The target was the anti-sigma factor antagonist from Peptostreptococcus.

Target sequence: MSFGINSAYENDQQVWNVGLSGELDLSCSEELRMELNNNIESNLSDINIDMSKLKYIDSTGVGVIVGIMKNLRSKGKDIKILNARDNVKKIFNITGLDQIIKMEG

Starting nanobody, numbered sequentially rather than by an antibody scheme: EVQLVESGGGLVQPGRSLTLSCAASGFKVVLYEMGWYRQAPGKQRELVAAIALLNTKYADSVKGRFTISRDNAKNSIYLQMNSLRPEDTALYYCAKGDDVSGFELPESDVDYWGQGTQVTVSS

The two are predicted to dock like this:
Amino acid sequence: MSFGINSAYENDQQVWNVGLSGELDLSCSEELRMELNNNIESNLSDINIDMSKLKYIDSTGVGVIVGIMKNLRSKGKDIKILNARDNVKKIFNITGLDQIIKMEG
Amino acid sequence: EVQLVESGGGLVQPGRSLTLSCAASGFKVVLYEMGWYRQAPGKQRELVAAIALLNTKYADSVKGRFTISRDNAKNSIYLQMNSLRPEDTALYYCAKGDDVSGFELPESDVDYWGQGTQVTVSS
């Protein structure tokens, strides 16, 4: 299954809702980085990342998420991960990033 | 203020083990590429080992003998050095990169260096 990303800005809540699907690895990590950085440049706001349809993530994909978090936090905003499946949650748990990045669902 | 404080160096006999520690402050080690460099007398400084999230990298000369690790609770990285050889004699530096999604910790990407801890392997 190929990687998919969909972004929508919610004007009323002033937040980006970003859905991820498929498998996030080195081959698509630059696509994710560019999309999220473009979102930040167009509207600096918190970003919610819905991972309910994300089947797989590796360290490269996690590294992109961390980089975006650092960018957002330097500007007073934050990232939040929603609905990650158990296998995806485990990668964040093993790295200890679940104690640094907000994760719900 | 970013600080990197190395410890654990010393004089040891060939075949013995040492553990180097690098205690970091001013940042969280899990958010950056971290590593160990070394410089032997008359040699260029070289990467020994690097760690970023779940990825590790080792110089060919130390593979199978050295292990890098990270402890988020102590905000530290370690270098376990087994089966030490005289050619491992060097000043060992803790190094911090500026990114965590990268691959290698090239010297040009190093933000901060520790003071170094001397490892001497001699009979």
């Amino acid at each position: 299954m190929s990687f998919g990303i969909n972004s929508a800005y919610e004007n009323d809540q002033q937040v980006w809702n970003v859905g991820l699907s498929g498998e996030l690895d080195l081959s698509c990590s630059e696509e994710l980085r560019m999309e999220l950085n473009n979102n930040i440049e167009s509207n600096l706001s918190d970003i919610n990342i819905d991972m309910s349809k994300l089947k797989y993530i590796d360290s490269t994909g996690v590294g992109v998420i961390v980089g975006i978090m650092k960018n957002l936090r330097s500007k007073g905003k934050d990232i939040k991960i929603l609905n990650a499946r158990d296998n995806v949650k485990k990668i964040f748990n093993i790295t200890g990033l679940d104690q640094i990045i907000k994760m719900e669902g | 203020e970013v600080q990197l404080v190395e410890s654990g160096g010393g004089l040891v006999q060939p075949g013995r083990s040492l553990t180097l520690s690098c205690a970091a402050s001013g940042f969280k080690v899990v958010l950056y590429e971290m590593g160990w460099y070394r410089q032997a007398p008359g040699k260029q400084r070289e990467l020994v080992a690097a760690i970023a999230l779940l990825n590790t990298k080792y110089a060919d000369s130390v593979k199978g003998r050295f292990t890098i690790s990270r402890d988020n609770a102590k905000n530290s990285i370690y270098l376990q050095m087994n089966s030490l050889r005289p050619e491992d004699t060097a000043l060992y530096y803790c190094a911090k990169g500026d990114d965590v999604s990268g691959f290698e910790l090239p010297e040009s990407d190093v933000d901060y260096w520790g003071q170094g801890t001397q490892v001497t392997v001699s009979s």

All structures and effects on binding described here were predicted by computation, not measured in a laboratory.

## Trial 1: G102T

G102T, in CDR3, was expected to leave affinity about the same. Neither glycine nor threonine kept up any contact with the target, so the added side chain apparently had nothing to engage. The starting design remained the parent sequence, the best so far and the basis for the next trial.

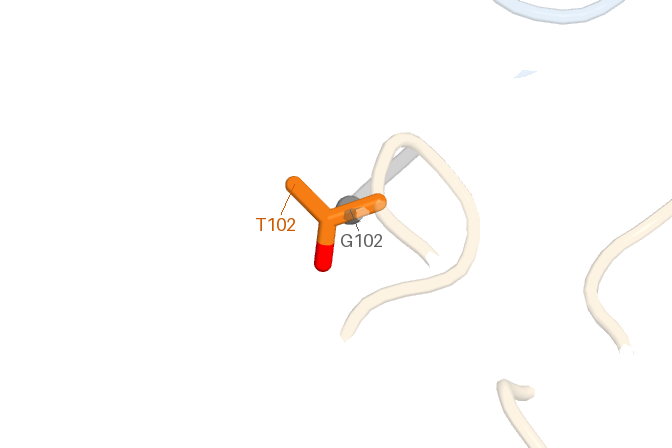
G102T, with no target residue near enough to draw; close-ups show the old side chain in gray, the new one in orange and target residues in blue. Only one of the repeated predictions is pictured each time, with dashes for its possible hydrogen bonds; some don't hold up in repeat predictions, and the text doesn't count them.

## Trial 2: Y32W, S101N, F103N

Together, Y32W, S101N and F103N made little difference to predicted affinity and were not kept. In CDR1, Trp32 lay against target Lys70 as Tyr32 had. In CDR3, Ser101 had hydrogen-bonded to target Arg33 and rested on Gly63, whereas Asn101 only grazed Gly63. Position 103 made no lasting contact either way. The lost hydrogen bond was either dispensable here or offset by the other edits.

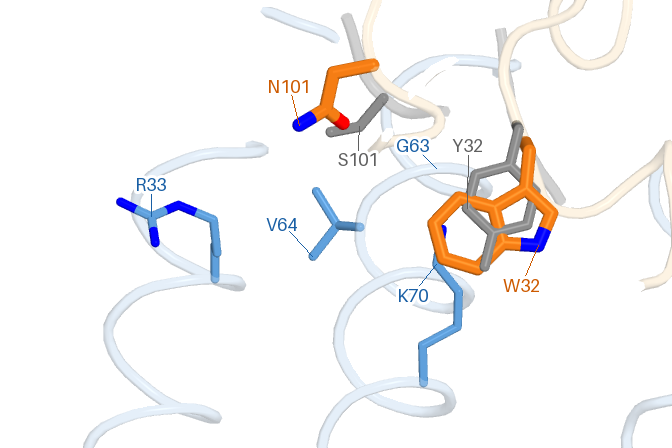
S101N and Y32W with target Arg33, Gly63, Val64 and Lys70.

## Trial 3: E33R

E33R was predicted to leave the stability of the complex essentially unchanged, and the parent sequence stayed. The edit reversed a charge in CDR1, but neither side chain engaged the target. Binder Ser101 lost its contact with target Gly63 at no evident cost.

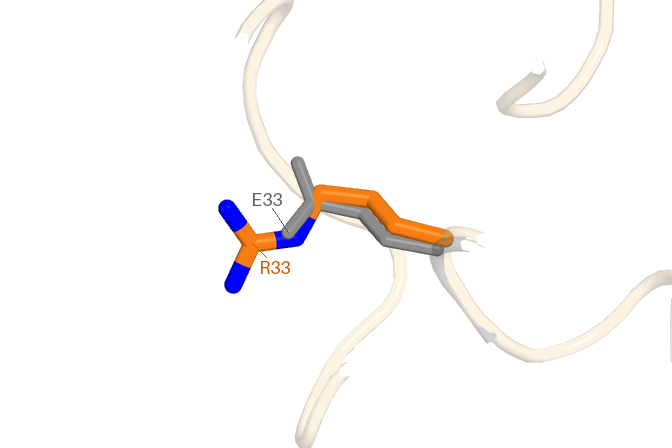
E33R in the binder, with no target residue close enough to show.

## Trial 4: E33R, G102T, L105F

Combining E33R, G102T and L105F was expected to enhance affinity, and all three entered the parent sequence. None of these positions held a steady target contact before or after, but binder Asp98 gained a salt bridge to target Lys70, suggesting an indirect effect on how CDR3 sat. Since the first two edits had each been neutral alone, the gain could have come from L105F or from the combination.

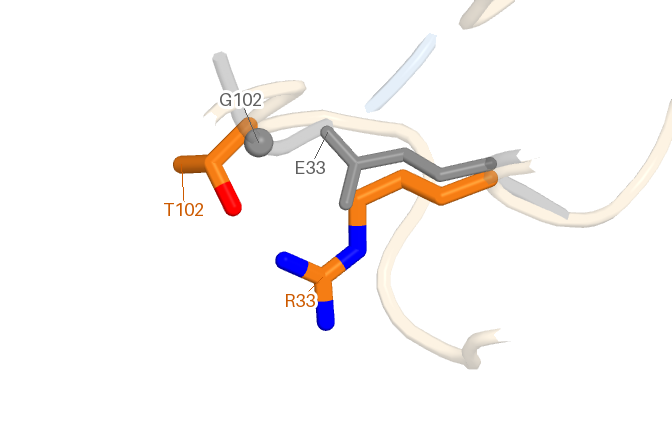
E33R and G102T, with no target residue within drawing range.

## Trial 5: L54Y

L54Y, in CDR2, was predicted to destabilize the complex and was dropped. Leu54 had rested on target Thr95 and hydrogen-bonded through its backbone to Ser59. Tyr54 reached further, touching target Ser59, Ile91, Ile94 and Thr95 and bonding to the Ser59 backbone, while binder Asn55 also gained a bond to Ser59.

Elsewhere, binder Leu31 lost target Ile100, and binder Asp98 lost both its salt bridge and its backbone hydrogen bond to Lys70. Accommodating the larger ring may have shifted the rest of the nanobody.

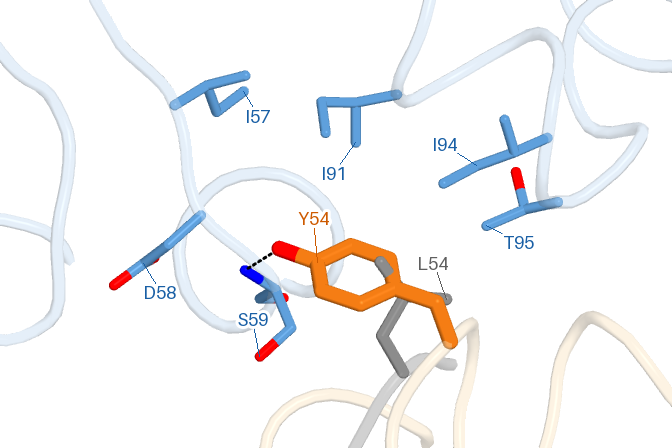
L54Y with target Ser59, Ile91, Ile94 and Thr95 among the residues drawn.

## Trial 6: L31V, Y32Q, V100M

The variant carrying L31V, Y32Q and V100M was expected to be a far weaker binder and was discarded. In the parent sequence, Leu31 nestled against target Val66, Met69 and Ile100, Tyr32 lay along Lys70, and binder Val100 covered Gly63 and Val66. The variant could not be placed reliably on the target. Disruption of this largely hydrophobic patch was a plausible cause, though no single edit could be blamed.

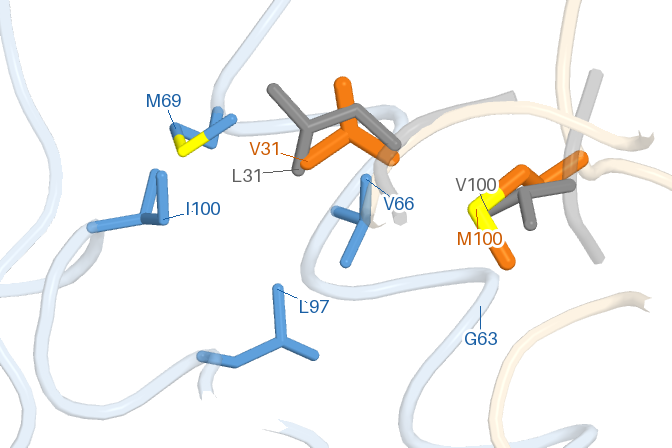
L31V and V100M with target Gly63, Val66, Met69, Leu97 and Ile100.

## Trial 7: L53T, N55S, D99E

L53T, N55S and D99E were expected to reduce affinity sharply and were not retained. Binder Leu53 had sat against target Ser59 and Val62, while Asn55 only brushed Ser59 and Thr60, and Asp99 skimmed target Arg33. No trustworthy binding arrangement emerged afterwards. The smaller, more polar threonine may have been a poor substitute for leucine, but the other edits could also have contributed.

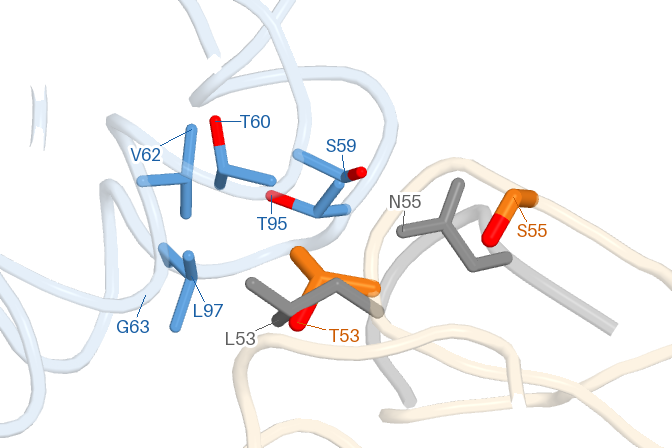
L53T and N55S with target residues including Ser59, Thr60, Val62 and Thr95.

## Trial 8: L53M, D99E, S101T

L53M, D99E and S101T were predicted to destabilize the complex severely, so the parent sequence stood. They altered the leucine lying on target Ser59 and Val62, the aspartate near target Arg33, and the serine that bonded to that arginine while fitting against Gly63 and Val64. The new geometry was too uncertain to interpret. D99E, shared with the previous trial, was a suspect but was not isolated.

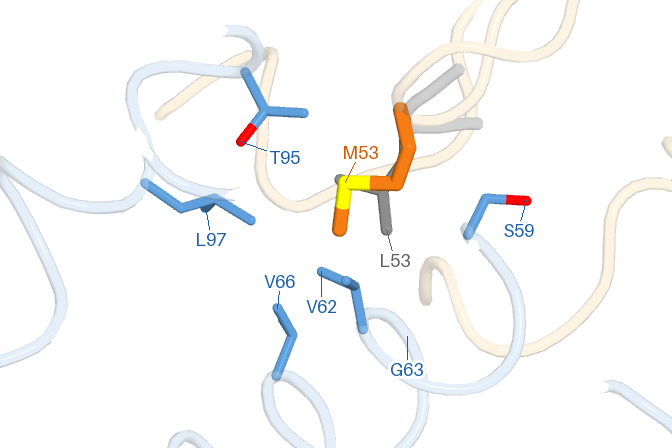
L53M with target Ser59, Val62, Gly63, Val66, Thr95 and Leu97.

## Trial 9: R33K

R33K was predicted to stabilize the complex and was carried forward. This CDR1 edit kept the positive charge while replacing the broad guanidinium group with a smaller amine. Neither residue made persistent contact with the target, so the contacts did not explain the gain.

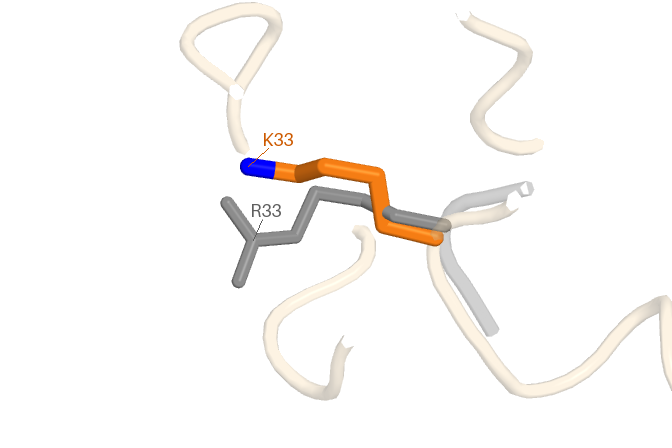
R33K in the binder, with no target residue near enough to appear.

## Trial 10: L53G, N55D

With L53G and N55D, the nanobody was expected to be a much weaker binder, and neither edit was kept. Leu53 had leaned on target Val62 and Thr95, with Asn55 just reaching Ser59. The variant had no dependable docked structure. Glycine removed a hydrophobic side chain and may have loosened CDR2, while aspartate added a charge, and these effects could not be separated.

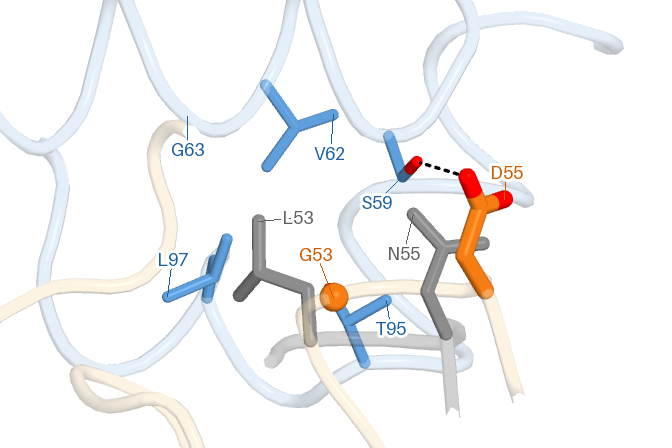
L53G and N55D with target Ser59, Val62, Gly63, Thr95 and Leu97.

## Trial 11: K28I, F103V

K28I with F103V was expected to enhance affinity, and both joined the parent sequence. The contacts offered no explanation. Ile28 touched target Ile100 more lightly than Lys28 had, binder Val30 lost its contact with target Leu97, and position 103 had no steady partner before or after.

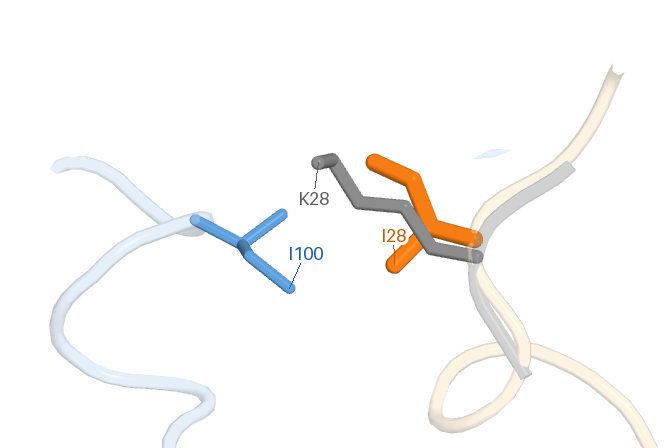
K28I beside target Ile100.

## Trial 12: I28T, P106R

I28T and P106R left predicted affinity about level and were not adopted. Thr28 grazed target Ile100 just as Ile28 had, and neither proline nor arginine at CDR3 position 106 engaged the target. Such peripheral positions seemed able to accept quite different chemistry.

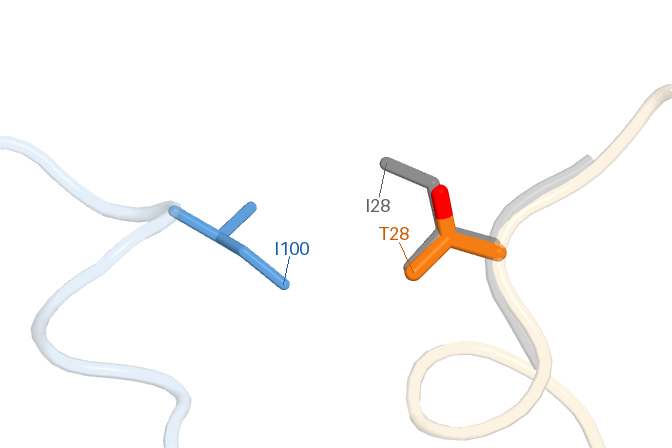
I28T beside target Ile100.

## Trial 13: N55Q, V100Q

N55Q and V100Q were expected to reduce affinity and were set aside. Gln55 made fuller contact with target Ser59 than Asn55 had. However, binder Gln100 only skimmed Ser59, Gly63 and Val66, where valine had fitted closely against the latter two, and Leu54 lost target Ile94. A flexible, polar amide probably suited this nonpolar helix surface poorly, although V100Q was not tried alone.

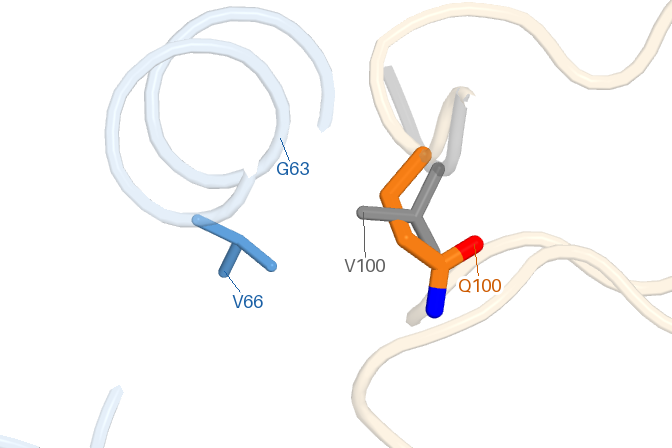
V100Q with target Gly63 and Val66.

## Trial 14: L54I, S101Y

L54I plus S101Y was predicted to destabilize the complex greatly and was rejected. Leu54 had pressed against target Ile91, Ile94 and Thr95, with a backbone hydrogen bond to Ser59, but Ile54 met them only faintly. Tyr101 lay across target Thr60, Gly63 and Val64 without serine's bond to Arg33, and binder Asp98 lost its salt bridge to Lys70. Branching near the backbone at 54, bulk at 101, or both may have spoiled the fit.

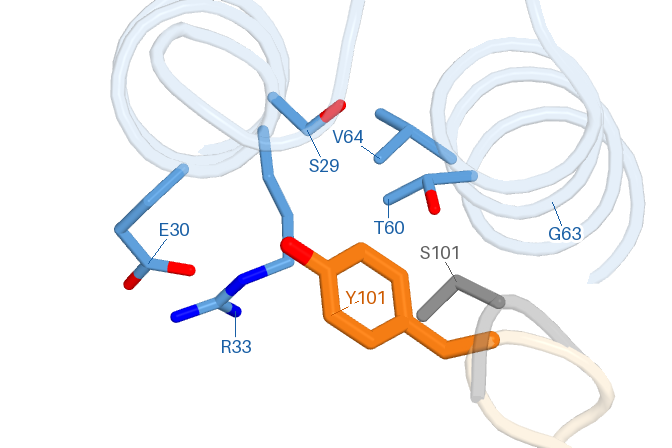
S101Y with target Ser29, Glu30, Arg33, Thr60, Gly63 and Val64.

## Trial 15: D99S

D99S alone was expected to reduce affinity greatly, leaving the parent sequence in place. Asp99 had made only marginal contact with target Arg33. Ser99 had no steady contact, and binder Ser101 lost its hold on target Val64. These changes seemed small for so large an effect. The negative charge may have attracted the arginine from a distance, or aspartate may have helped shape CDR3.

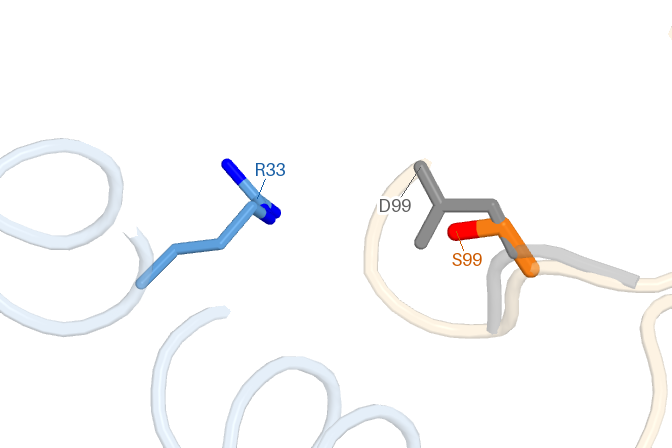
D99S with target Arg33.

## Trial 16: N55K, D98W

The N55K and D98W variant was expected to bind about as well as the parent sequence and did not replace it. Trp98 gave up the salt bridge to target Lys70 but kept the backbone hydrogen bond and lay against Gly67 and Lys70. Lys55 settled on target Ser59 and bonded to Thr60, while Leu54 lost Ile94. The new contacts plausibly balanced the losses.

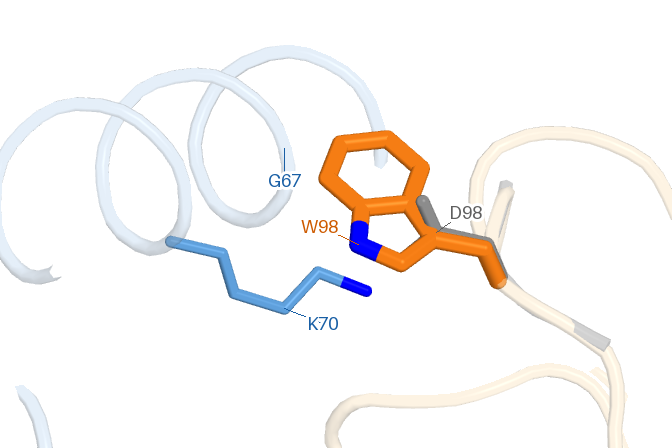
D98W with target Gly67 and Lys70.

## Trial 17: V100F

V100F was predicted to destabilize the complex strongly and was dropped. Phe100 still covered target Gly63 and Val66, but binder Ser101 lost Gly63 and Val64, and Leu54 lost its backbone bond to Ser59. A new bond from binder Asn55 to Ser59 did not compensate. The ring probably propped neighboring residues away from a helix that valine had let them approach.

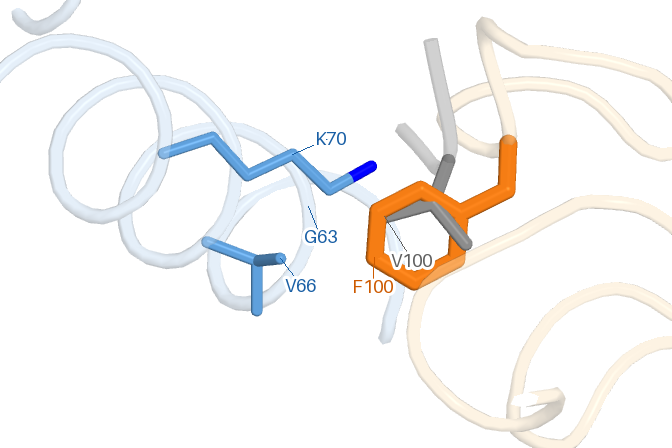
V100F with target Gly63, Val66 and Lys70.

## Trial 18: A52V, L54Q

A52V and L54Q were expected to give a far weaker binder and were not kept. Val52 lost alanine's light touch on target Ser59. Gln54 lacked leucine's backbone bond to that serine and only brushed Ile91, Ile94 and Thr95, while binder Ser101 lost Val64. Placing an amide against two isoleucines was a likely penalty, though A52V may have added to it.

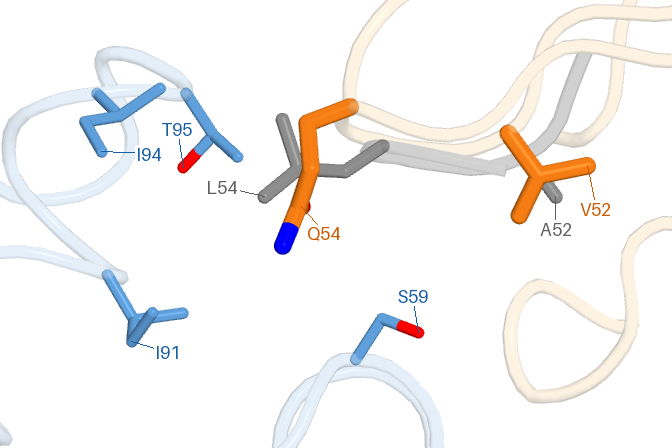
L54Q and A52V with target Ser59, Ile91, Ile94 and Thr95.

## Trial 19: S101G

S101G was expected to reduce affinity and was not carried forward. Serine had bonded to target Arg33 and fitted against Gly63 and Val64, whereas glycine merely grazed Ser59, Thr60 and Gly63. Binder Val100 also lost Gly63, and Leu54 lost Ile91 and its bond to Ser59, although Val30 regained Leu97 and Asn55 bonded to Ser59. Since the Asn101 variant had tolerated losing the Arg33 bond, albeit in another background, extra loop flexibility may have mattered here.

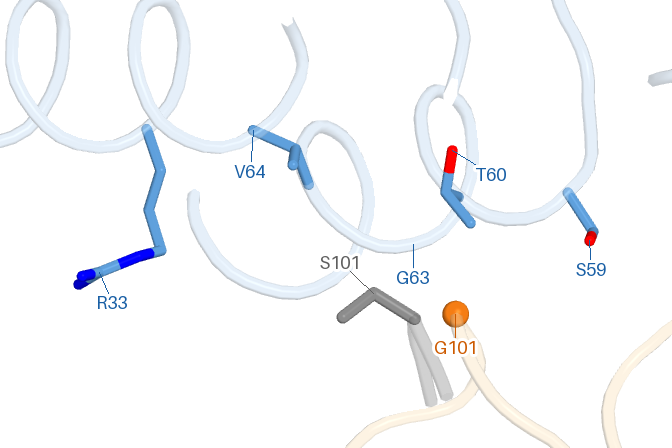
S101G with target Arg33, Ser59, Thr60, Gly63 and Val64.

## The best design and what the predictions favored

The best design came from trial 11. It carried K28I, E33K, G102T, F103V and L105F, had a confidently modelled interface, and was expected to be a far stronger binder than the start.

Final sequence: EVQLVESGGGLVQPGRSLTLSCAASGFIVVLYKMGWYRQAPGKQRELVAAIALLNTKYADSVKGRFTISRDNAKNSIYLQMNSLRPEDTALYYCAKGDDVSTVEFPESDVDYWGQGTQVTVSS

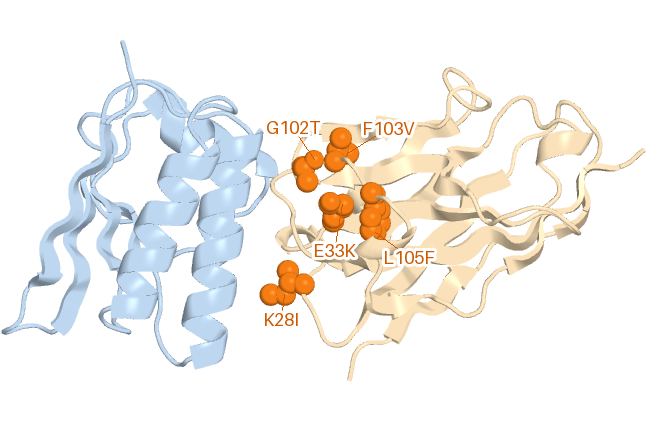
The whole final complex, with the target in pale blue, the binder in pale orange and side chains that differ from the start as orange spheres.

The predictions favored medium-sized aliphatic side chains against the target's helices: binder Leu31 on Val66, Met69 and Ile100, Leu53 on Val62 and Thr95, Leu54 on Ile91, Ile94 and Thr95, and Val100 on Gly63 and Val66. Single edits supported this at binder positions 54 and 100, while the evidence at 31 and 53 came from combinations.

Around that core, they favored a small polar Ser101 and an acidic Asp99 near target Arg33. Target Lys70 was met by an aromatic residue at binder position 32 and by Asp98, for which tryptophan was tolerated alongside N55K. Hydrogen bonds also linked the binder backbone at 31 and 98 to Lys70, the backbone at 54 to Ser59, and framework Asn72 to the backbone of target Thr95.

The predictions argued against aromatic bulk at binder positions 54 and 100, serine at 99 and glycine at 101, and less directly against shrinking the core residues or making them polar. All the predicted gains came from edits at the edge of the interface or outside it, with the core residues left intact.